Designing an antibody Fv against a bacterial Clan AA aspartic protease

The target is a bacterial Clan AA aspartic protease: MMTGVVNAALEASLRLSVEDTHGQVHEVEVILDTGFNGFLPLSSTVIGTLGLPWLYRQQGQLADGNLRVLDVFAASILWDGQRRTVEVEALDAQPLIGMALMRGYELRVHVQPGGVVTIAAVP

The starting heavy and light chains, each numbered sequentially, are: VH: QVQLVQSGAEVKKPGASVKVSCKASGYTFIYIIIHWVRQAPGQGLEWMGYILIKYSYQKYNEKFKGKATMTSDTSASTAYMELSSLRSDDTAVYYCARDSDSSAGFAYWGQGTTVTVSS VL: DIVMTQSPSTLSASVGDRVTITCKASQSVEKYLAWYQQKPGKAPKLLISDASNLASGVPSRFSGSGSGTEFTLTISSLQPDDFATYFCQQTLILPLTFGQGTKLEIK

Backbone model:
């Protein structure tokens, strides 16, 4: 089970551990976005700093409804206490967690500033 | 200098399996992604899928799910592809390949492994 | 899957000729198109990435153009080393797909 917090802007946030190209772990604050069907969007700057390898491109619909071609990279993250290799979409926006990353998990959000966010595996 | 070195040619009977290797060298990165591409005799190129060696993370072309199994050995920087239930139409040259780190085509190729399936 | 169709399938030409090979995608691939050269018994060699970017070590007589659904590979003055089979590949989305190839033969 993972926990996060709803921020002052009413966004469900979580701190996520991401491994760089040398195996060092960096924490990234991410926003949960059920309107995004991808995995883990990060900026091109963060991707470059972490040295993440390019995988492929895909079309994705952003929260604003726009269709875009997105470059996809690989990263190792700590997810629910375990290392997990996931796809990282390059987006020039704040880091997100999409529905593909949360697949198999139940998301609960107390929608108020300071509210609890929980992500738990579906039994 | 990036190099991809593949295992040698194989001759197999129908129904057998074969495991092709691709050893990657010349890298300083922990993320090594190897694509597999096949070419039947006198035919074009066909993308089979890729594997991220360190984490054994794969994506397959749906056409080859159930036929091909991609695995890796991180300590040896080696990708493997096993072909099961071989048929004569699995006769091909099998290549491993890698992109140029920034996009956009396969800049590095193994020398190819010829797999011949004959009765 | 995005189908890549090359024309012609076979092209006969002489040393010094200017040749053009075309590649058509079944849907827009924007600029995300690579070209390869392959000689018998050898692995393919990357010539062009992103429709027009010449790969390292590739002679300047090779050039690529196009976007969307139609692309061309041009060799401005054929050399003996250029007689080979040429493939395009879309690099936009999975599964990655290649054209069927164009064999360039000596006339």
């Amino acid at each position: 089970m993972m926990t996060g917090v709803v921020n002052a802007a009413l966004e469900a946030s979580l701190r996520l551990s991401v491994e760089d190209t040398h195996g060092q772990v960096h924490e990234v604050e991410v926003i949960l976005d059920t309107g995004f069907n991808g995995f883990l969007p990060l900026s091109s700057t963060v991707i470059g700093t972490l040295g993440l390898p390019w995988l492929y491109r895909q079309q994705g619909q952003l929260a604003d409804g726009n269709l875009r071609v997105l470059d996809v990279f690989a990263a190792s993250i700590l997810w629910d206490g375990q290392r997990r290799t996931v796809e990282v979409e390059a987006l020039d926006a704040q880091p997100l967690i999409g529905m593909a990353l949360m697949r198999g998990y139940e998301l609960r959000v107390h929608v108020q500033p300071g509210g609890v966010v929980t992500i738990a595996a579906v039994p | 200098q990036v190099q991809l070195v593949q295992s040698g040619a194989e001759v197999k009977k129908p129904g057998a399996s074969v495991k092709v290797s691709c050893k990657a060298s010349g890298y300083t990165f922990i993320y090594i992604i190897i694509h597999w591409v096949r070419q039947a005799p006198g035919q074009g190129l066909e993308w089979m899928g890729y594997i991220l060696i360190k984490y054994s993370y794969q994506k397959y072309n749906e056409k080859f799910k159930g036929k091909a199994t991609m695995t890796s050995d991180t300590s040896a920087s080696t990708a493997y592809m096993e072909l099961s239930s071989l048929r004569s139409d699995d006769t091909a040259v099998y290549y491993c390949a890698r992109d140029s780190d920034s996009s956009a085509g396969f800049a590095y190729w193994g020398q190819g492994t010829t797999v011949t399936v004959s009765s | 899957d995005i189908v890549m169709t090359q024309s012609p399938s076979t092209l006969s030409a002489s040393v010094g000729d200017r040749v053009t090979i075309t590649c058509k995608a079944s849907q827009s691939v924007e600029k995300y198109l690579a070209w390869y050269q392959q000689k018998p018994g050898k692995a393919p060699k990357l010539l062009i990435s992103d429709a027009s970017n010449l790969a390292s070590g590739v002679p300047s007589r090779f050039s690529g153009s196009g976007s969307g659904t139609e692309f061309t590979l041009t060799i401005s003055s054929l050399q003996p080393d250029d007689f080979a089979t040429y493939f395009c590949q879309q690099t936009l989305i999975l599964p990655l797909t290649f054209g069927q190839g164009t064999k360039l033969e000596i006339k």

Every structure and binding effect described here is computed rather than measured.

Step 1. Does the light L92D replacement make a better binder than the starting design?

Result: No, it is predicted to be a poorer one. Neither version settles into a reliable position on the target, so contacts cannot explain why aspartate fares worse than leucine in CDR-L3. The starting design remains the current lead.

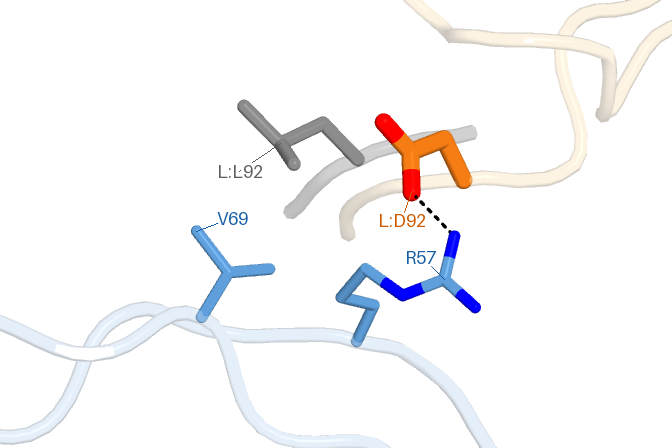
Light L92D is shown with target R57 and V69, with the old side chain gray, the new one orange and target residues blue. Throughout, dashed lines are the polar contacts of just the one model drawn; the text follows the consensus of the predictions, so the two can differ.

Step 2. Does binding get worse or better with light E30Y?

Result: Better, the prediction says. With glutamate at this CDR-L1 position the antibody has no dependable placement, whereas the tyrosine rests against target V69. An aromatic ring probably suits that nonpolar side chain better than a carboxylate does. The replacement is kept.

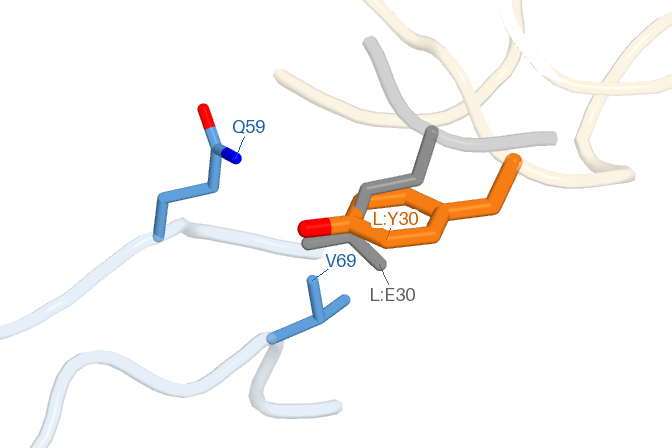
Light E30Y is shown with target Q59 and V69.

Step 3. What happens to binding with heavy Y57H?

Result: It is predicted to go up. In CDR-H2, the tyrosine lies against target L55 and hydrogen-bonds to target E87. Histidine keeps that bond and packs against target T85 and E87, suggesting that the smaller polar ring fits this polar patch more closely. This becomes the current lead.

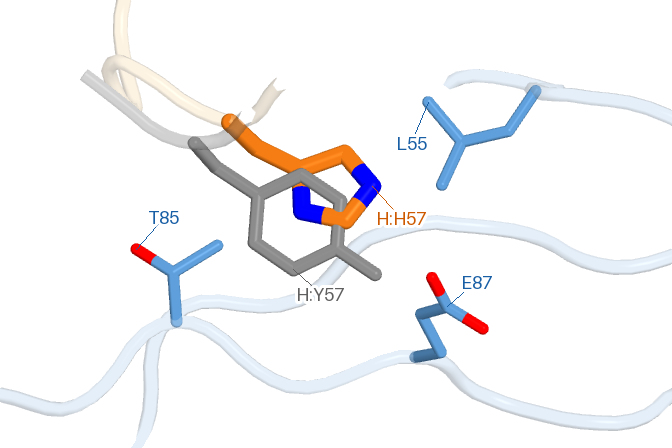
Heavy Y57H is shown with target L55, T85 and E87.

Step 4. Is the version with heavy I30N and light Y30S a better binder than the current lead?

Result: No, its modelled binding is poorer. The CDR-H1 isoleucine sits against target T21, while asparagine only grazes target T21, H22 and G23. On the light chain, serine loses the tyrosine's contact with target V69. Either loss of packing could be responsible, and both replacements are dropped.

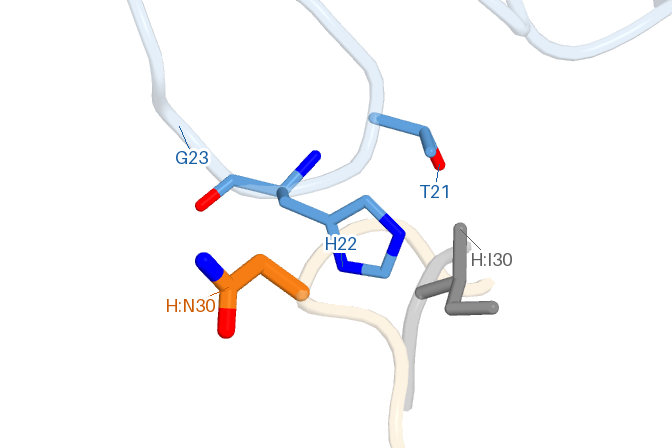
Heavy I30N is shown with target T21, H22 and G23.

Step 5. Do heavy Y50W and heavy S103E make binding worse or better?

Result: Much worse, by prediction. Tryptophan in CDR-H2 covers target L55 and Y56, as tyrosine does. In CDR-H3, glutamate loses the serine's faint touch on target W54, while elsewhere light Q27 gains a hydrogen bond to target Q59. These small shifts do not explain so large a fall, though added bulk or charge might. Neither replacement is kept.

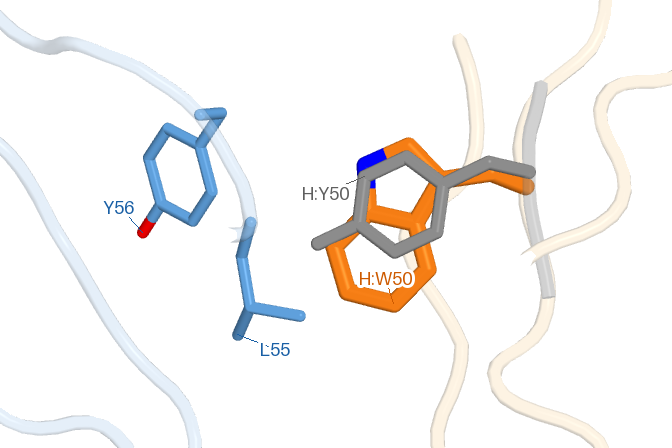
Heavy Y50W is shown with target L55 and Y56.

Step 6. What does light I93Q do to binding?

Result: Predicted binding stays put. The CDR-L3 isoleucine packs against target Q58, whereas glutamine's amide hydrogen-bonds to target Q59. One contact seems to be worth about as much as the other, and the current lead is unchanged.

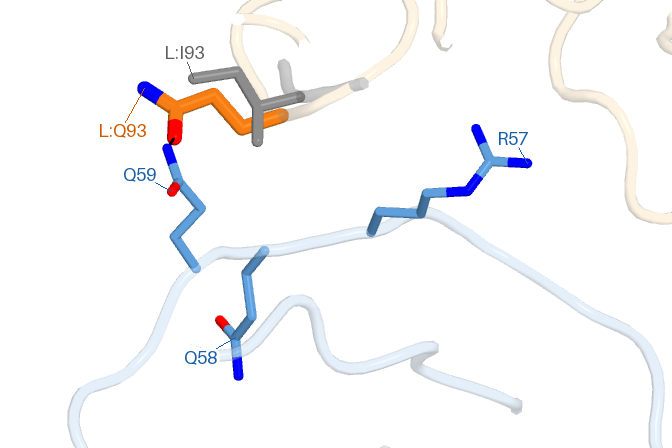
Light I93Q is shown with target R57, Q58 and Q59.

Step 7. Do heavy Y31F, I33V and A104G together make a better binder?

Result: Yes, the computed binding is better. In CDR-H1, phenylalanine keeps the tyrosine's contacts with target T21 and P53 and adds target D20. Valine gives up the isoleucine's packing on target L55 and only brushes target P53, W54 and L55. In CDR-H3, glycine lightly touches target W54, where alanine has no lasting contact.

Nearby, heavy S102 gains packing on target W54 and a backbone hydrogen bond to target R57. Smaller side chains may let CDR-H3 settle closer, but no single replacement can take the credit. All three carry forward.

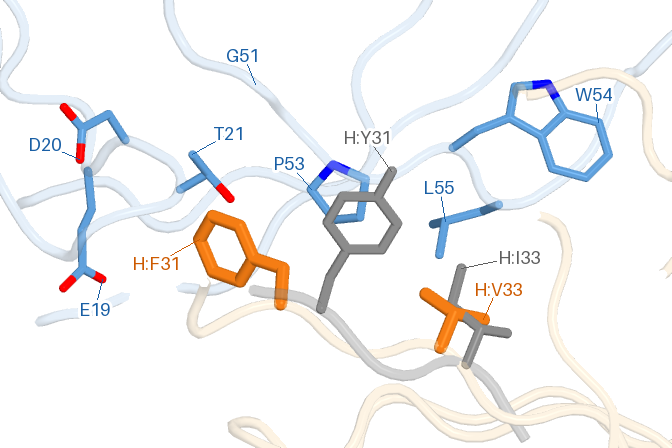
Heavy Y31F and I33V are shown with target E19, D20, T21, G51, P53, W54 and L55.

Step 8. Is binding worse or better with heavy S102F and light Y30R?

Result: Most likely neither, according to the prediction. Phenylalanine repeats the serine's packing on target W54 and its backbone bond to target R57. Arginine still leans on target V69, presumably through its hydrocarbon stem, but lacks the hydrogen bond that light Y30 makes to target Q59 in the current lead. Heavy F31 gains contact with target G51 and heavy K59 a hydrogen bond to target Y56, without net benefit. The pair is set aside.

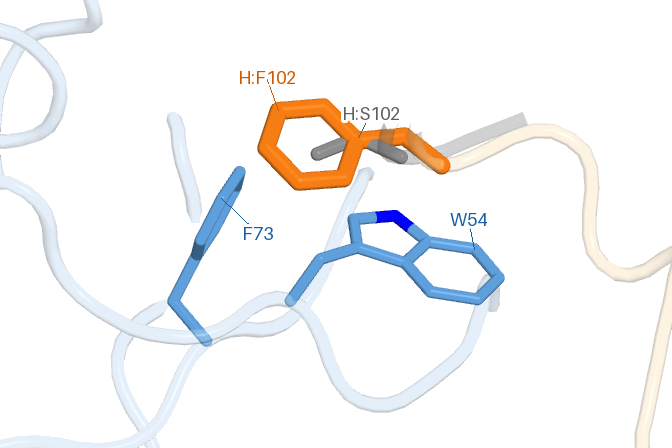
Heavy S102F is shown with target W54 and F73.

Step 9. What happens to binding with heavy Y50R, Y55M and K59Y, all in CDR-H2?

Result: It is expected to go down. Arginine keeps contact with target L55 but loses target Y56. Methionine still lies on target S76 and T85 but lacks the tyrosine's hydrogen bond to target E19. Replacing the lysine removes both a salt bridge to target E87 and packing on target Y56, and heavy H57 also loses packing on target L55 and E87. The lost pairings with acidic residues are a plausible cause. The current lead stands.

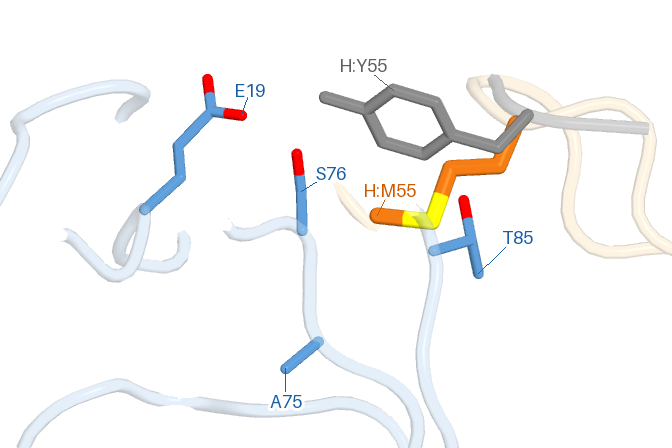
Heavy Y55M is shown with target E19, A75, S76 and T85.

Step 10. Does the version with heavy F29D and light T91Y bind better than the current lead?

Result: No, they are predicted to be on par. Aspartate in CDR-H1 loses the phenylalanine's contact with target T21. Tyrosine in CDR-L3 keeps the backbone hydrogen bond to target R57 but not the threonine's additional bond to it. Backbone bonds from heavy I30 to target T21 and from heavy S103 to target R57 also disappear. The contacts do not explain why this costs so little. Neither replacement is adopted.

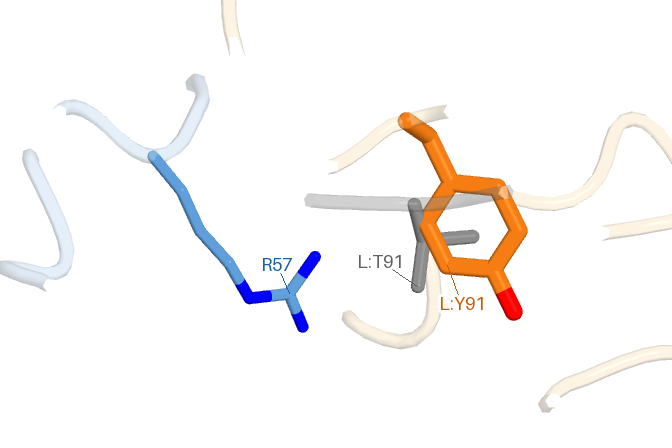
Light T91Y is shown with target R57.

Step 11. Does binding get worse or better with heavy F31Y, heavy S102E and light Q27T?

Result: Neither, as modelled. Tyrosine retains target T21 and P53 but loses target D20. Glutamate preserves the serine's contacts with target W54 and R57 and also reaches target F73. Threonine in CDR-L1 loses only a glancing touch on target Q59. Small gains and losses may cancel, and the current lead stays.

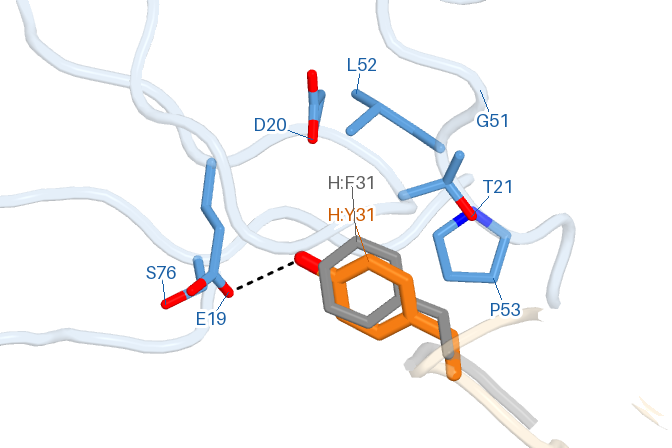
Heavy F31Y is shown with target E19, D20, T21, G51, L52, P53 and S76.

Step 12. How does binding respond to heavy Y50L with light I93Q?

Result: It is predicted to rise. Leucine holds on to target L55 but not target Y56, and glutamine again trades packing on target Q58 for a hydrogen bond to target Q59. Heavy K59 gains packing on target E87, as does light L92 on target Q59. Meanwhile heavy I30 loses its backbone bond to target T21, and heavy H57 its contact with target L55.

Light I93Q alone makes little difference in step 6, which points to the leucine or the combination, although that comparison uses an earlier lead. Both replacements are kept.

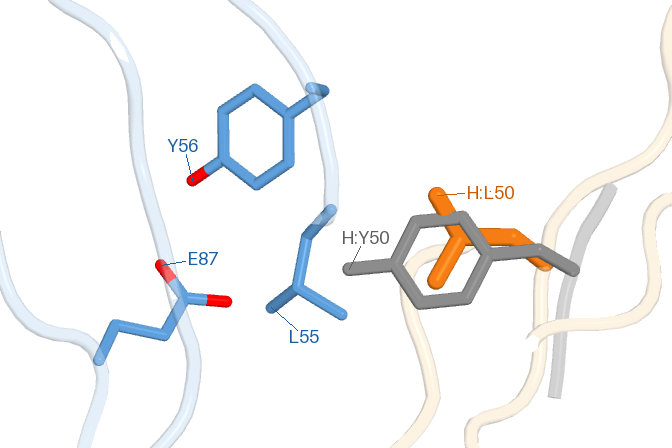
Heavy Y50L is shown with target L55, Y56 and E87.

Step 13. Is the heavy V33F version a better binder than the current lead?

Result: No, it is predicted to be far poorer. Valine skims target W54 and L55, while the much larger phenylalanine skims only target W54. So slight a contact change hardly accounts for the result, but the rigid ring may crowd the neighbouring binder loops. Valine stays.

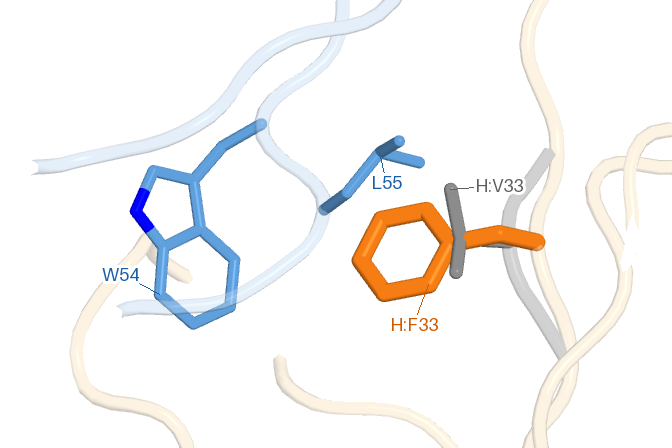
Heavy V33F is shown with target W54 and L55.

Step 14. Do heavy Y55L and D99R leave binding worse or better?

Result: Worse, in the computed comparison. Leucine maintains packing on target S76 and T85 but has no hydroxyl to bond with target E19. In CDR-H3, arginine lies against target W54, which aspartate scarcely reaches. Heavy F31 also loses target D20, and heavy S103 its backbone bond to target R57. The missing bond to target E19 echoes step 9, though the charge reversal could matter too. Both replacements are discarded.

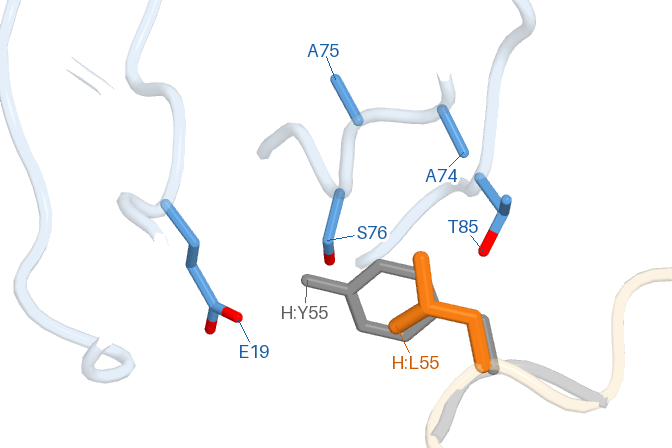
Heavy Y55L is shown with target E19, A74, A75, S76 and T85.

Step 15. What happens to binding with heavy L52V, light Y32V and light L92F?

Result: Predicted binding falls sharply. In CDR-H2, valine contacts target L55 where leucine contacts target P53. In CDR-L1, valine keeps the tyrosine's contact with target R57 but loses target V69. Phenylalanine adds target Q58 to the leucine's contacts with target Q59 and V69.

Elsewhere, heavy F31 exchanges target D20 for target L52, heavy Y55 gains target P53 but loses its bond to target E19, and light T91 loses its backbone bond to target R57. Such scattered changes suggest that the whole interface shifts. None of the replacements is kept.

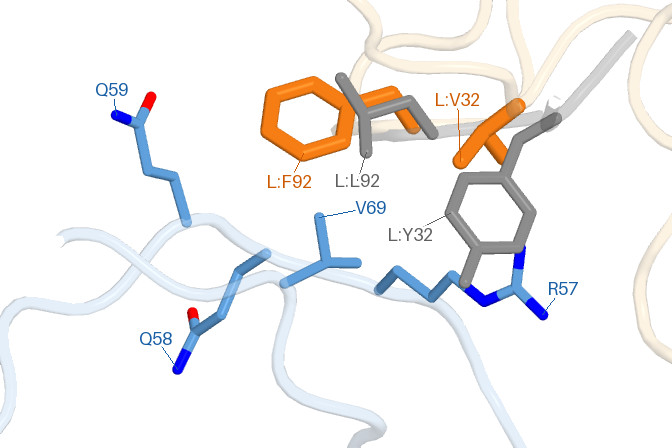
Light L92F and Y32V are shown with target R57, Q58, Q59 and V69.

Step 16. Do heavy V33I and light L92F give a better binder than the current lead?

Result: No, it is expected to be poorer. Isoleucine packs against target L55, which valine only brushes, and phenylalanine meets target Q59 and V69 as leucine does. Heavy K54 gains a salt bridge to target E19, but light Q93 loses its hydrogen bond to target Q59. Extra bulk at either site may disturb the fit more than the new contacts help. The current lead is retained.

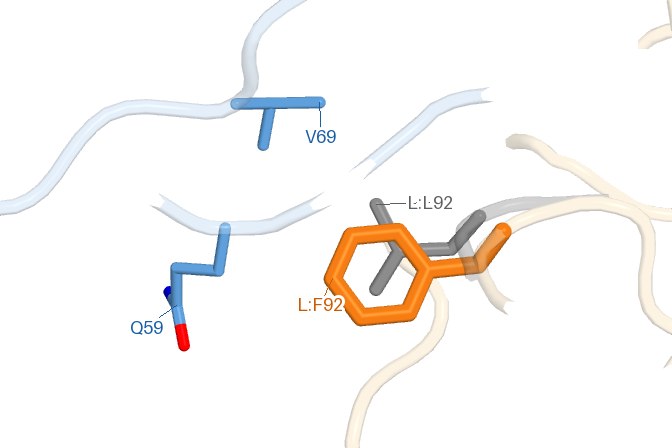
Light L92F is shown with target Q59 and V69.

The best design overall comes from step 12 and carries heavy Y31F, I33V, Y50L, Y57H and A104G with light E30Y and I93Q. It is predicted to bind far better than the start, with moderate confidence in the modelled interface.

Its sequences are: VH: QVQLVQSGAEVKKPGASVKVSCKASGYTFIFIVIHWVRQAPGQGLEWMGLILIKYSHQKYNEKFKGKATMTSDTSASTAYMELSSLRSDDTAVYYCARDSDSSGGFAYWGQGTTVTVSS VL: DIVMTQSPSTLSASVGDRVTITCKASQSVYKYLAWYQQKPGKAPKLLISDASNLASGVPSRFSGSGSGTEFTLTISSLQPDDFATYFCQQTLQLPLTFGQGTKLEIK

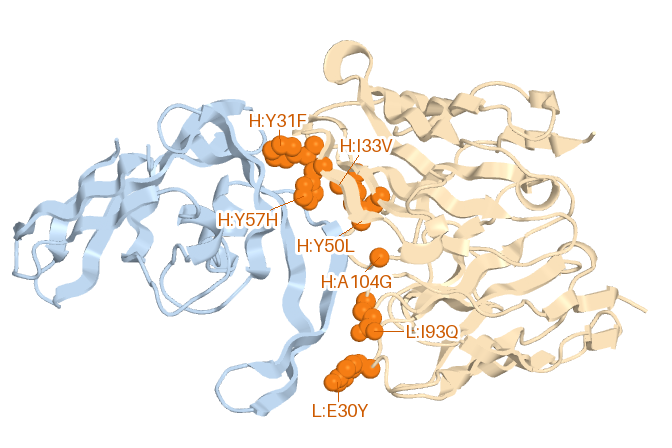
The final complex is shown with the target pale blue, the binder pale orange and side chains that differ from the start as orange spheres.

On the heavy chain, the predictions favor nonpolar side chains over target T21, P53 and L55, supplied by heavy I30, F31, L50 and L52. Beside these they favor polar partners for the target's acids: heavy Y55 for target E19, and heavy H57 and K59 for target E87. Heavy S102 and S103, like light T91, make backbone hydrogen bonds with target R57, which may be why heavy 102 and light 91 tolerate other side chains in the combinations tried.

On the light chain, they favor side chains large enough to reach target V69, as light Y30, Y32 and L92 do. Light L94 rests on target Y56, and light Q93 offers an amide to target Q59.

The predictions argue most directly against bulk at heavy 33 and an acid at light 30 or 92. Less certainly, since these changes come in groups, they disfavor losing the heavy Y55 hydroxyl or the heavy K59 charge, shortening light Y30 or Y32, and placing tryptophan or arginine at heavy 50 or phenylalanine at light 92.